The target is YunG from Alphaproteobacteria.

Target sequence: MMALALNELEGRLKSAWSVETATTWTRDNPALGQCSVTALVVNDLLGGRILKTRVGPNYHFYNLIDDTRIDLTSSQFGGQIAYEDLPASRDDAFGDTTFKQYQALRRALFLETHSAGCCSFPTLG

Starting minibinder: QSLDEMYKEAIEFIKELGKEYGLEKEFEKLYKKYSKKVEKVKNNKKYSSKEKYKKVFNLMMNMQKQLIQAVLKKRAQ

Predicted complex (target, then binder):
């Protein structure tokens, strides 16, 4: 049940990411640069905590929900990364995300449809 | 982006979310509560403009969180 809801969320996120949610977006790597904005919106939906780890010169943001690490933007990397599971705040994530980018993802995910006749809010199981 | 623009945009999103999911009464309850908190922040002369923006932004994120929780509760029924 949880896995089905997460798969649906992953699919909706892939459709919702755009150059408006992070300027690094491409068709071939739609998750690139999307980790902070995505961690914020996933935190909105599912609660829990935001975590971070160092990847090269930057922090990579993701979520901890019911003691499970949830990284919906890991596909941006060419291989596995090391997860340090460092605590992070929403303020930390907003260091890498503007309000306009956050608004864009919220609207694309929660209010706009990307296919015929569907509800705009992700189904959570 | 100014504080007033951010506040207006945040409230519009939360209102639209309430309308989309039939939670207009829940939105109105939250709006009453949070509009008072926002006015307290805006009227506090000890806060800088940057501090006011951050505090109002956090109030809007908390209001949004509560409405999203109401949406999730409604869909679980």
């Amino acid at each position: 049940m949880m896995a089905l809801a997460l798969n649906e969320l992953e699919g909706r996120l892939k459709s919702a990411w755009s150059v408006e949610t992070a300027t690094t977006w491409t068709r071939d790597n739609p998750a690139l640069g999307q980790c902070s904005v995505t961690a914020l919106v996933v935190n909105d939906l599912l609660g829990g905590r935001i975590l971070k780890t160092r990847v090269g010169p930057n922090y990579h943001f993701y979520n901890l929900i019911d003691d499970t690490r949830i990284d919906l933007t890991s596909s941006q990397f060419g291989g596995q990364i090391a997860y340090e599971d460092l605590p992070a705040s929403r303020d930390d994530a907003f260091g890498d995300t503007t309000f306009k980018q956050y608004q864009a993802l919220r609207r694309a995910l929660f209010l706009e449809t990307h296919s015929a006749g569907c509800c705009s809010f992700p189904t959570l199981g | 982006q100014s504080l007033d623009e951010m506040y207006k945009e945040a409230i519009e999103f939360i209102k639209e979310l309430g309308k989309e999911y039939g939670l207009e009464k829940e939105f109105e309850k939250l709006y009453k509560k949070y509009s008072k908190k926002v006015e307290k922040v805006k009227n506090n002369k000890k806060y800088s403009s940057k501090e006011k923006y951050k505090k109002v932004f956090n109030l809007m994120m908390n209001m949004q969180k509560q409405l999203i929780q109401a949406v999730l509760k409604k869909r679980a029924q």

Every structure here, like every gain or loss, is a computational estimate rather than a measurement.

The first step changes the binder's S to T at position 2, M to N at position 61 and K to I at position 65. It ranks far higher and becomes the running best. In helix 3, N61 lies against target Y102 as the methionine did, and I65 reaches target D44, where the lysine had no stable partner. Loop position 2 has none before or after. Binder Q64 gains a hydrogen bond to target Q103, and binder Y21 and V71 meet target F110. Helix 3 may be seating better, though no single change can take the credit.

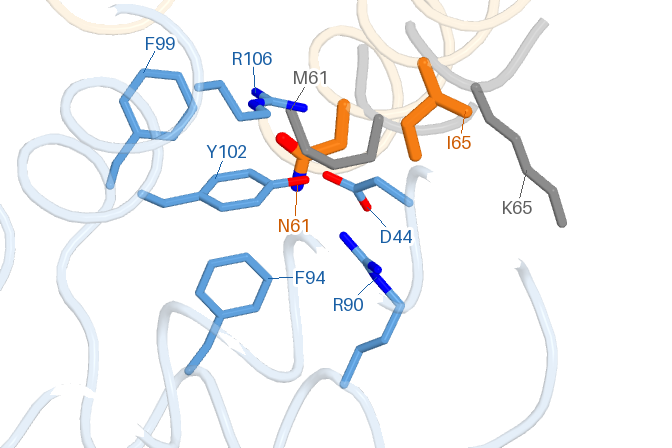
Binder M to N at position 61 and K to I at position 65, with old side chains gray, new ones orange, and target residues including D44 and Y102 blue. These views use one predicted model apiece and draw its polar contacts as dashes; the discussion ignores those that don't recur across predictions.

Next come E to D at position 16, F to M at position 57 and R to M at position 75, which are predicted to bind far worse. In helix 1, the shorter D16 keeps the salt bridge to target R107 but no longer reaches L111. In helix 3, M57 holds target F99 but loses F94, and M75 trades a backbone hydrogen bond to target P122 and contact with T123 for F121. Any of these losses could matter.

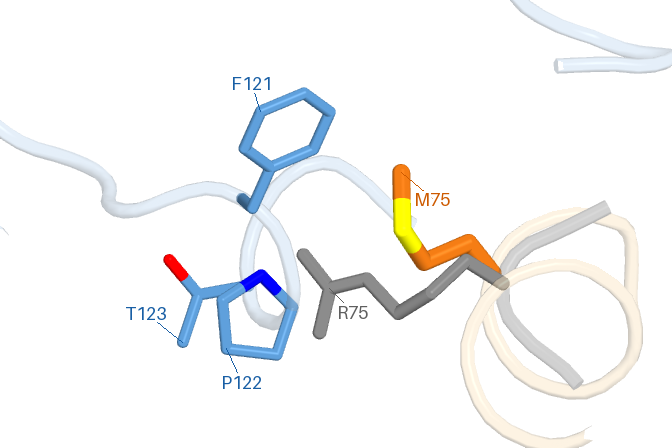
R to M at binder position 75, with target F121, P122 and T123.

Changing Q to I at position 1, E to I at position 9 and F to Y at position 57 ranks far lower. No reliable complex emerges, so only the old contacts offer clues. Binder Q1 touched target K100, and binder E9 formed a salt bridge with it, which isoleucine cannot do. Tyrosine's hydroxyl may also be unwelcome beside target F94 and F99.

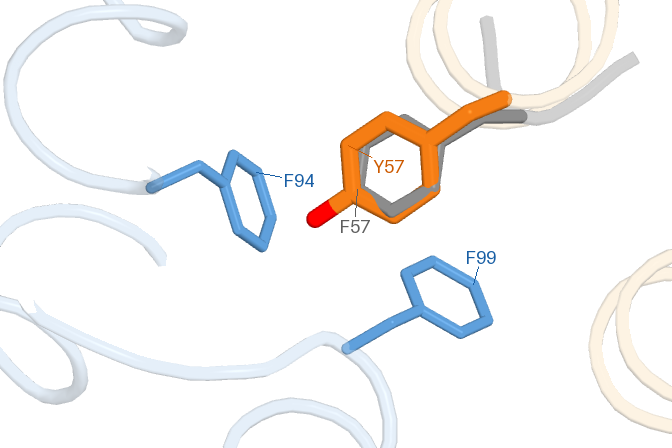
F to Y at binder position 57, with target F94 and F99.

With E to D at both positions 9 and 16, predicted binding is far worse. D9 loses the salt bridge to target K100 and only grazes F99 and Q103, while D16 still reaches target R107 and L111. Binder V71 also leaves target F110. The charges are unchanged, so side-chain length or aspartate's lower helix propensity may be responsible.

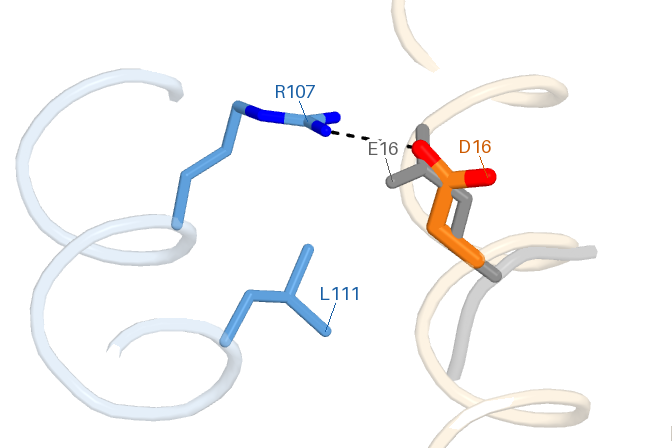
E to D at binder position 16, beside target R107 and L111.

The next step, Q to M at position 1 with E to A at position 9, ranks lower. The methionine adds target F99 to the existing K100 contact, but alanine gives up the salt bridge, and binder Y21 and V71 both come off target F110. The added hydrophobic contact apparently does not cover those losses.

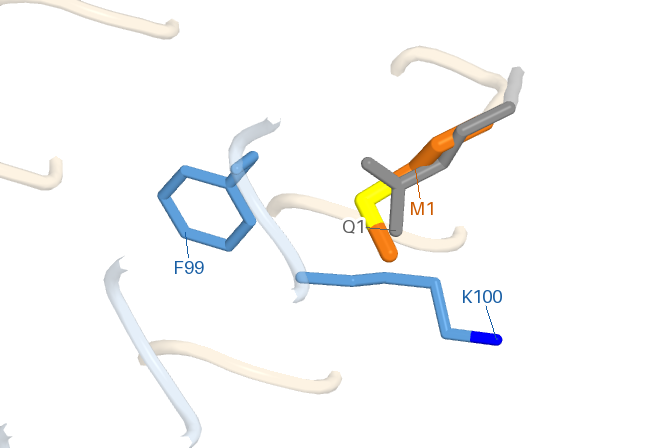
Q to M at binder position 1, near target F99 and K100.

Y to H at position 21 plus F to L at position 57 is predicted to bind far worse, and its placement is uncertain. Binder Y21, in helix 1, hydrogen-bonded to the backbone of target F110 and rested against F110 and F121. Binder F57 spanned target F94 and F99. Smaller side chains probably cover these aromatic patches less well.

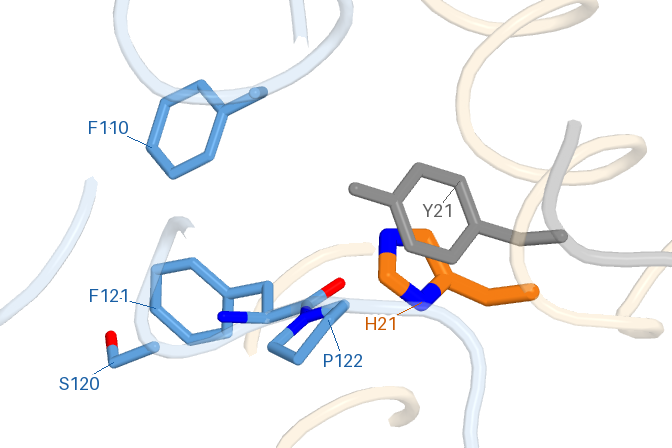
Y to H at binder position 21, with target F110 and F121.

Two helix 3 changes, V to M at position 71 and A to M at position 76, rank far lower, with no dependable bound structure. The valine sat against target F110 and the alanine only brushed target T123. Longer side chains might crowd this end of the interface.

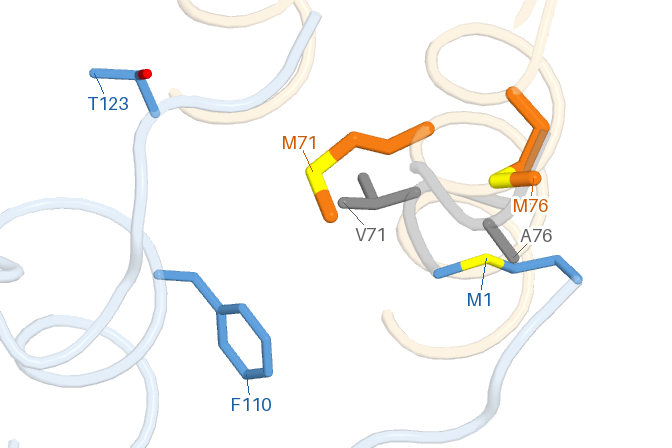
V to M at binder position 71 and A to M at position 76, with target F110 and T123.

Pairing A to I at position 10 with F to D at position 13 also ranks far lower and leaves the binding mode unresolved. Binder F13 lay across target R106, R107 and L111. An acid looks attractive near arginines, but their long side chains also offer packing surface that a ring may use better. Extra bulk at position 10, close to target F99 and Q103, could contribute.

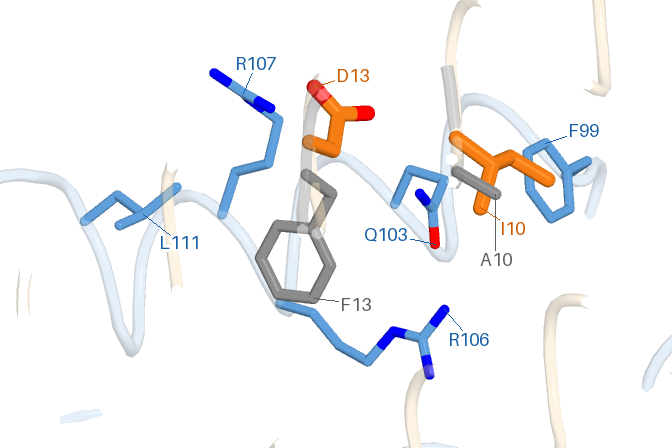
F to D at binder position 13 and A to I at position 10, overlaid on the earlier pose beside target Q103, R106 and R107.

For E to D at position 16 with L to H at position 72, the prediction is far worse binding, without a trustworthy complex. Binder L72 touched target L45, F110 and F121, a hydrophobic group likely to suit polar histidine less well. The acid that pairs with target R107 is shortened too, so the cause cannot be separated.

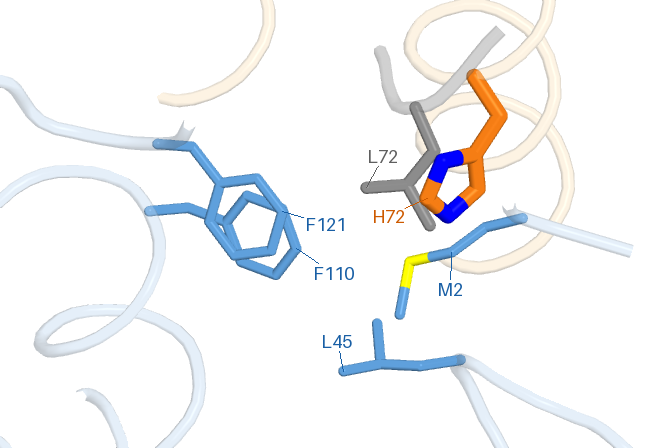
L to H at binder position 72, overlaid on the earlier pose with target L45, F110 and F121.

E to R at position 20 together with L to F at position 72 ranks lower. In helix 1, R20 keeps contact with target L111 and adds a hydrogen bond to its backbone. F72 holds target L45 but swaps F110 and F121 for L46, and binder E9 loses its salt bridge to target K100. The new hydrogen bond seems too little to compensate.

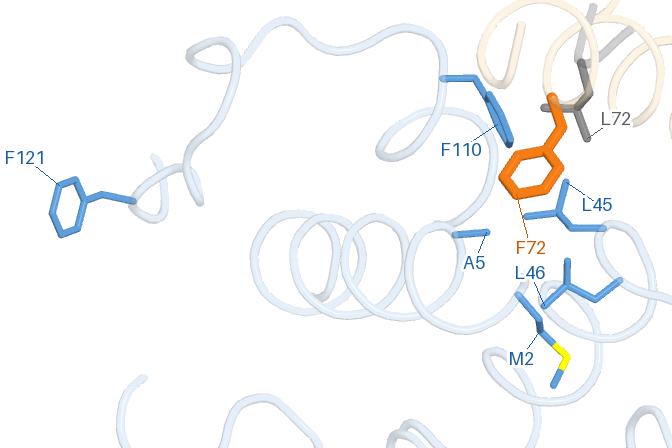
L to F at binder position 72, among target L45, L46, F110 and F121.

Q to D at position 1 together with N to P at position 62 ranks higher, and this becomes the running best. D1 only skims target F99 and K100, and position 62 has no lasting target contact either way. Binder E9 leaves target K100 to lie against F99 and hydrogen-bond to Q103. Binder K54 loses its salt bridge to target D91, and binder L72 leaves target F121. These contacts do not clearly explain the gain, especially as proline usually strains a helix.

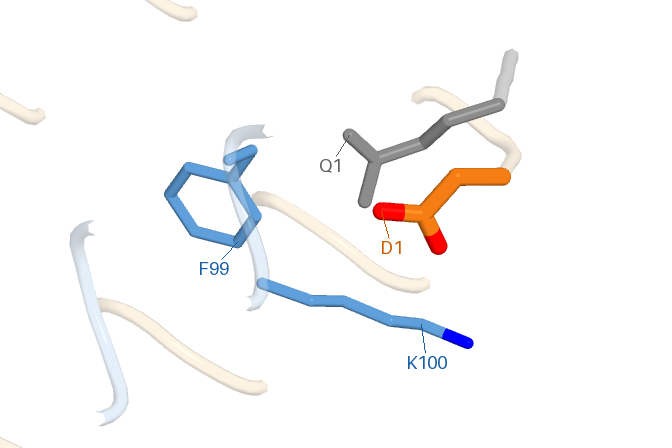
Q to D at binder position 1, near target F99 and K100.

On that background, K to N at position 54 and Q to K at position 64 are predicted to bind far worse, with no settled docking position. Binder K54 was by now only just touching target D91, whereas binder Q64 hydrogen-bonded to target Q103 and R106. A lysine at 64 would put positive charge beside that arginine, which makes it the likelier culprit.

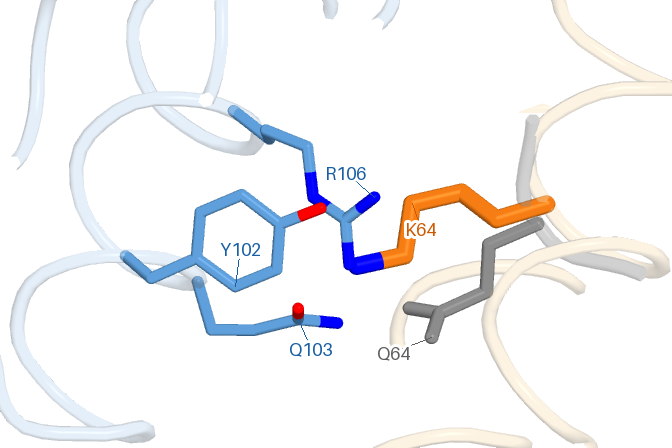
Q to K at binder position 64, overlaid on the earlier pose with target Y102, Q103 and R106.

Changing M to W at position 6 and I to R at position 65 ranks far lower, and the new contacts cannot be read reliably. Binder M6, in helix 1, rested on target F99, and binder I65 on target D44. Arginine could in principle pair with that acid, but either larger residue may be hard to accommodate.

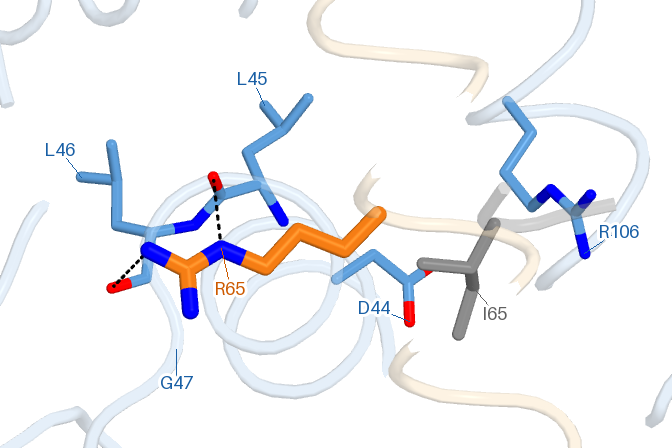
I to R at binder position 65, with target D44, L45 and R106.

A step combining F to E at position 13, F to Y at position 57 and I to K at position 65 ranks far lower and yields no convincing complex. All three make a nonpolar contact residue more polar, plausibly weakening the packing around target L111, F94 and D44, respectively.

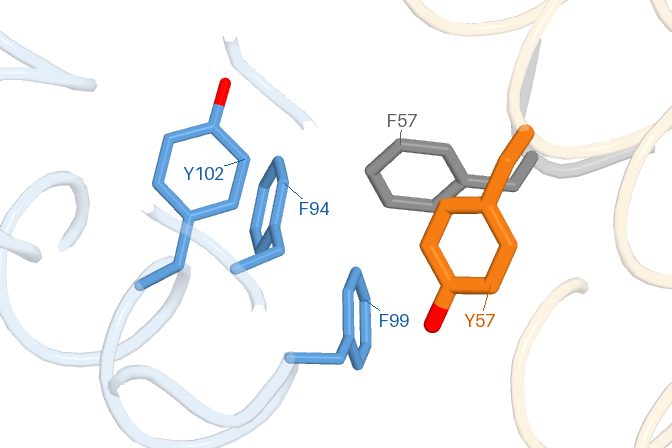
F to Y at binder position 57, overlaid on the earlier pose with target F94, F99 and Y102.

With N to Y at position 61 and I to Y at position 65, predicted binding is far worse. Y61 touches target R90 instead of hydrogen-bonding to Y102 and R106, as the asparagine does in the running best. Y65 stays on target D44, but binder Q69 loses its hydrogen bond to that residue's backbone, and binder Y21 and L72 leave target F110. The rings may push helix 3 out of place.

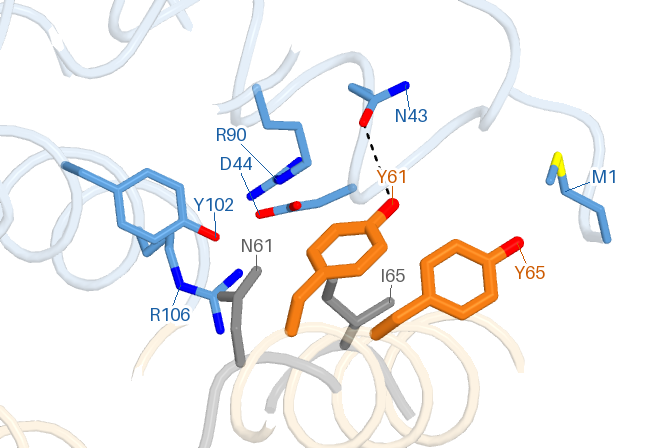
N to Y at binder position 61 and I to Y at position 65, with target D44, R90, Y102 and R106.

F to M at position 13 and L to V at position 17 rank far lower, leaving the binder's placement in doubt. The original pair covered target R106, R107, F110 and L111. Both replacements are hydrophobic, which suggests that shape and reach matter too.

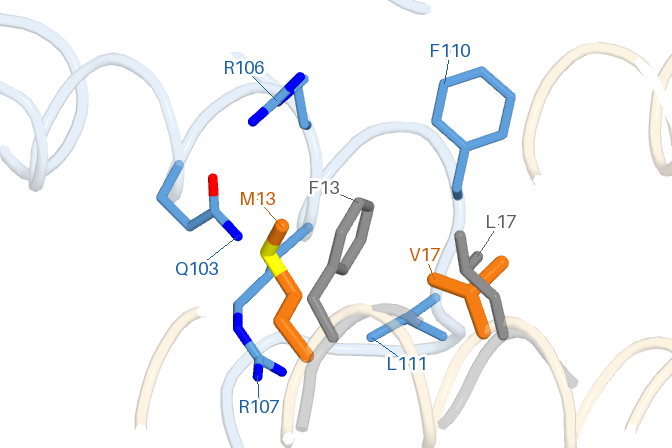
F to M at binder position 13 and L to V at position 17, overlaid on the earlier pose with target R106, R107, F110 and L111.

The best design overall carries D1, T2, N61, P62 and I65. It ranks far higher than the start, and its interface is predicted with confidence.

Final sequence: DTLDEMYKEAIEFIKELGKEYGLEKEFEKLYKKYSKKVEKVKNNKKYSSKEKYKKVFNLMNPMQIQLIQAVLKKRAQ

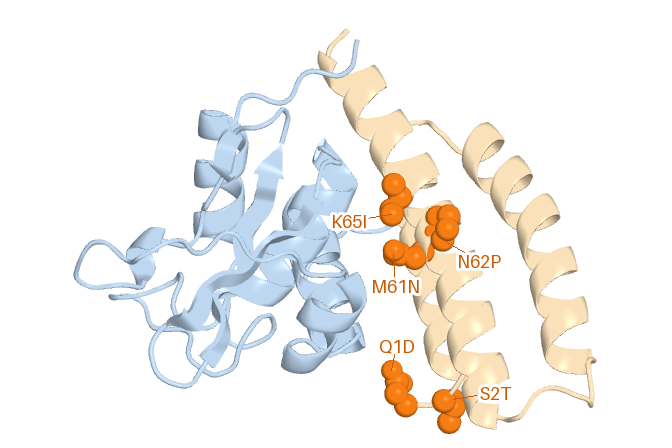
The final complex, with the target pale blue, the binder pale orange and side chains that differ from the start as orange spheres.

The predictions favor a binder that covers two hydrophobic patches using helices 1 and 3. Binder M6 and F57 cover the patch at target F94 and F99, while binder F13, L17, Y21, I68, V71 and L72 surround target F110 and L111. Rings are favored at 13, 21 and 57, and aliphatic side chains at the others and at 65.

Between the patches, the favored residues are neutral amides: binder N61 and Q64 for target Y102, Q103 and R106, with binder Q69 nearby for the backbone of target D44 and L45. Glutamates at binder positions 9 and 16 pair with target R107.

The predictions argue against shortening those acids, shrinking or adding polarity to the hydrophobic contacts, and putting large rings or positive charge around 61, 64 and 65. Since every step combines changes, each single-position preference remains an inference.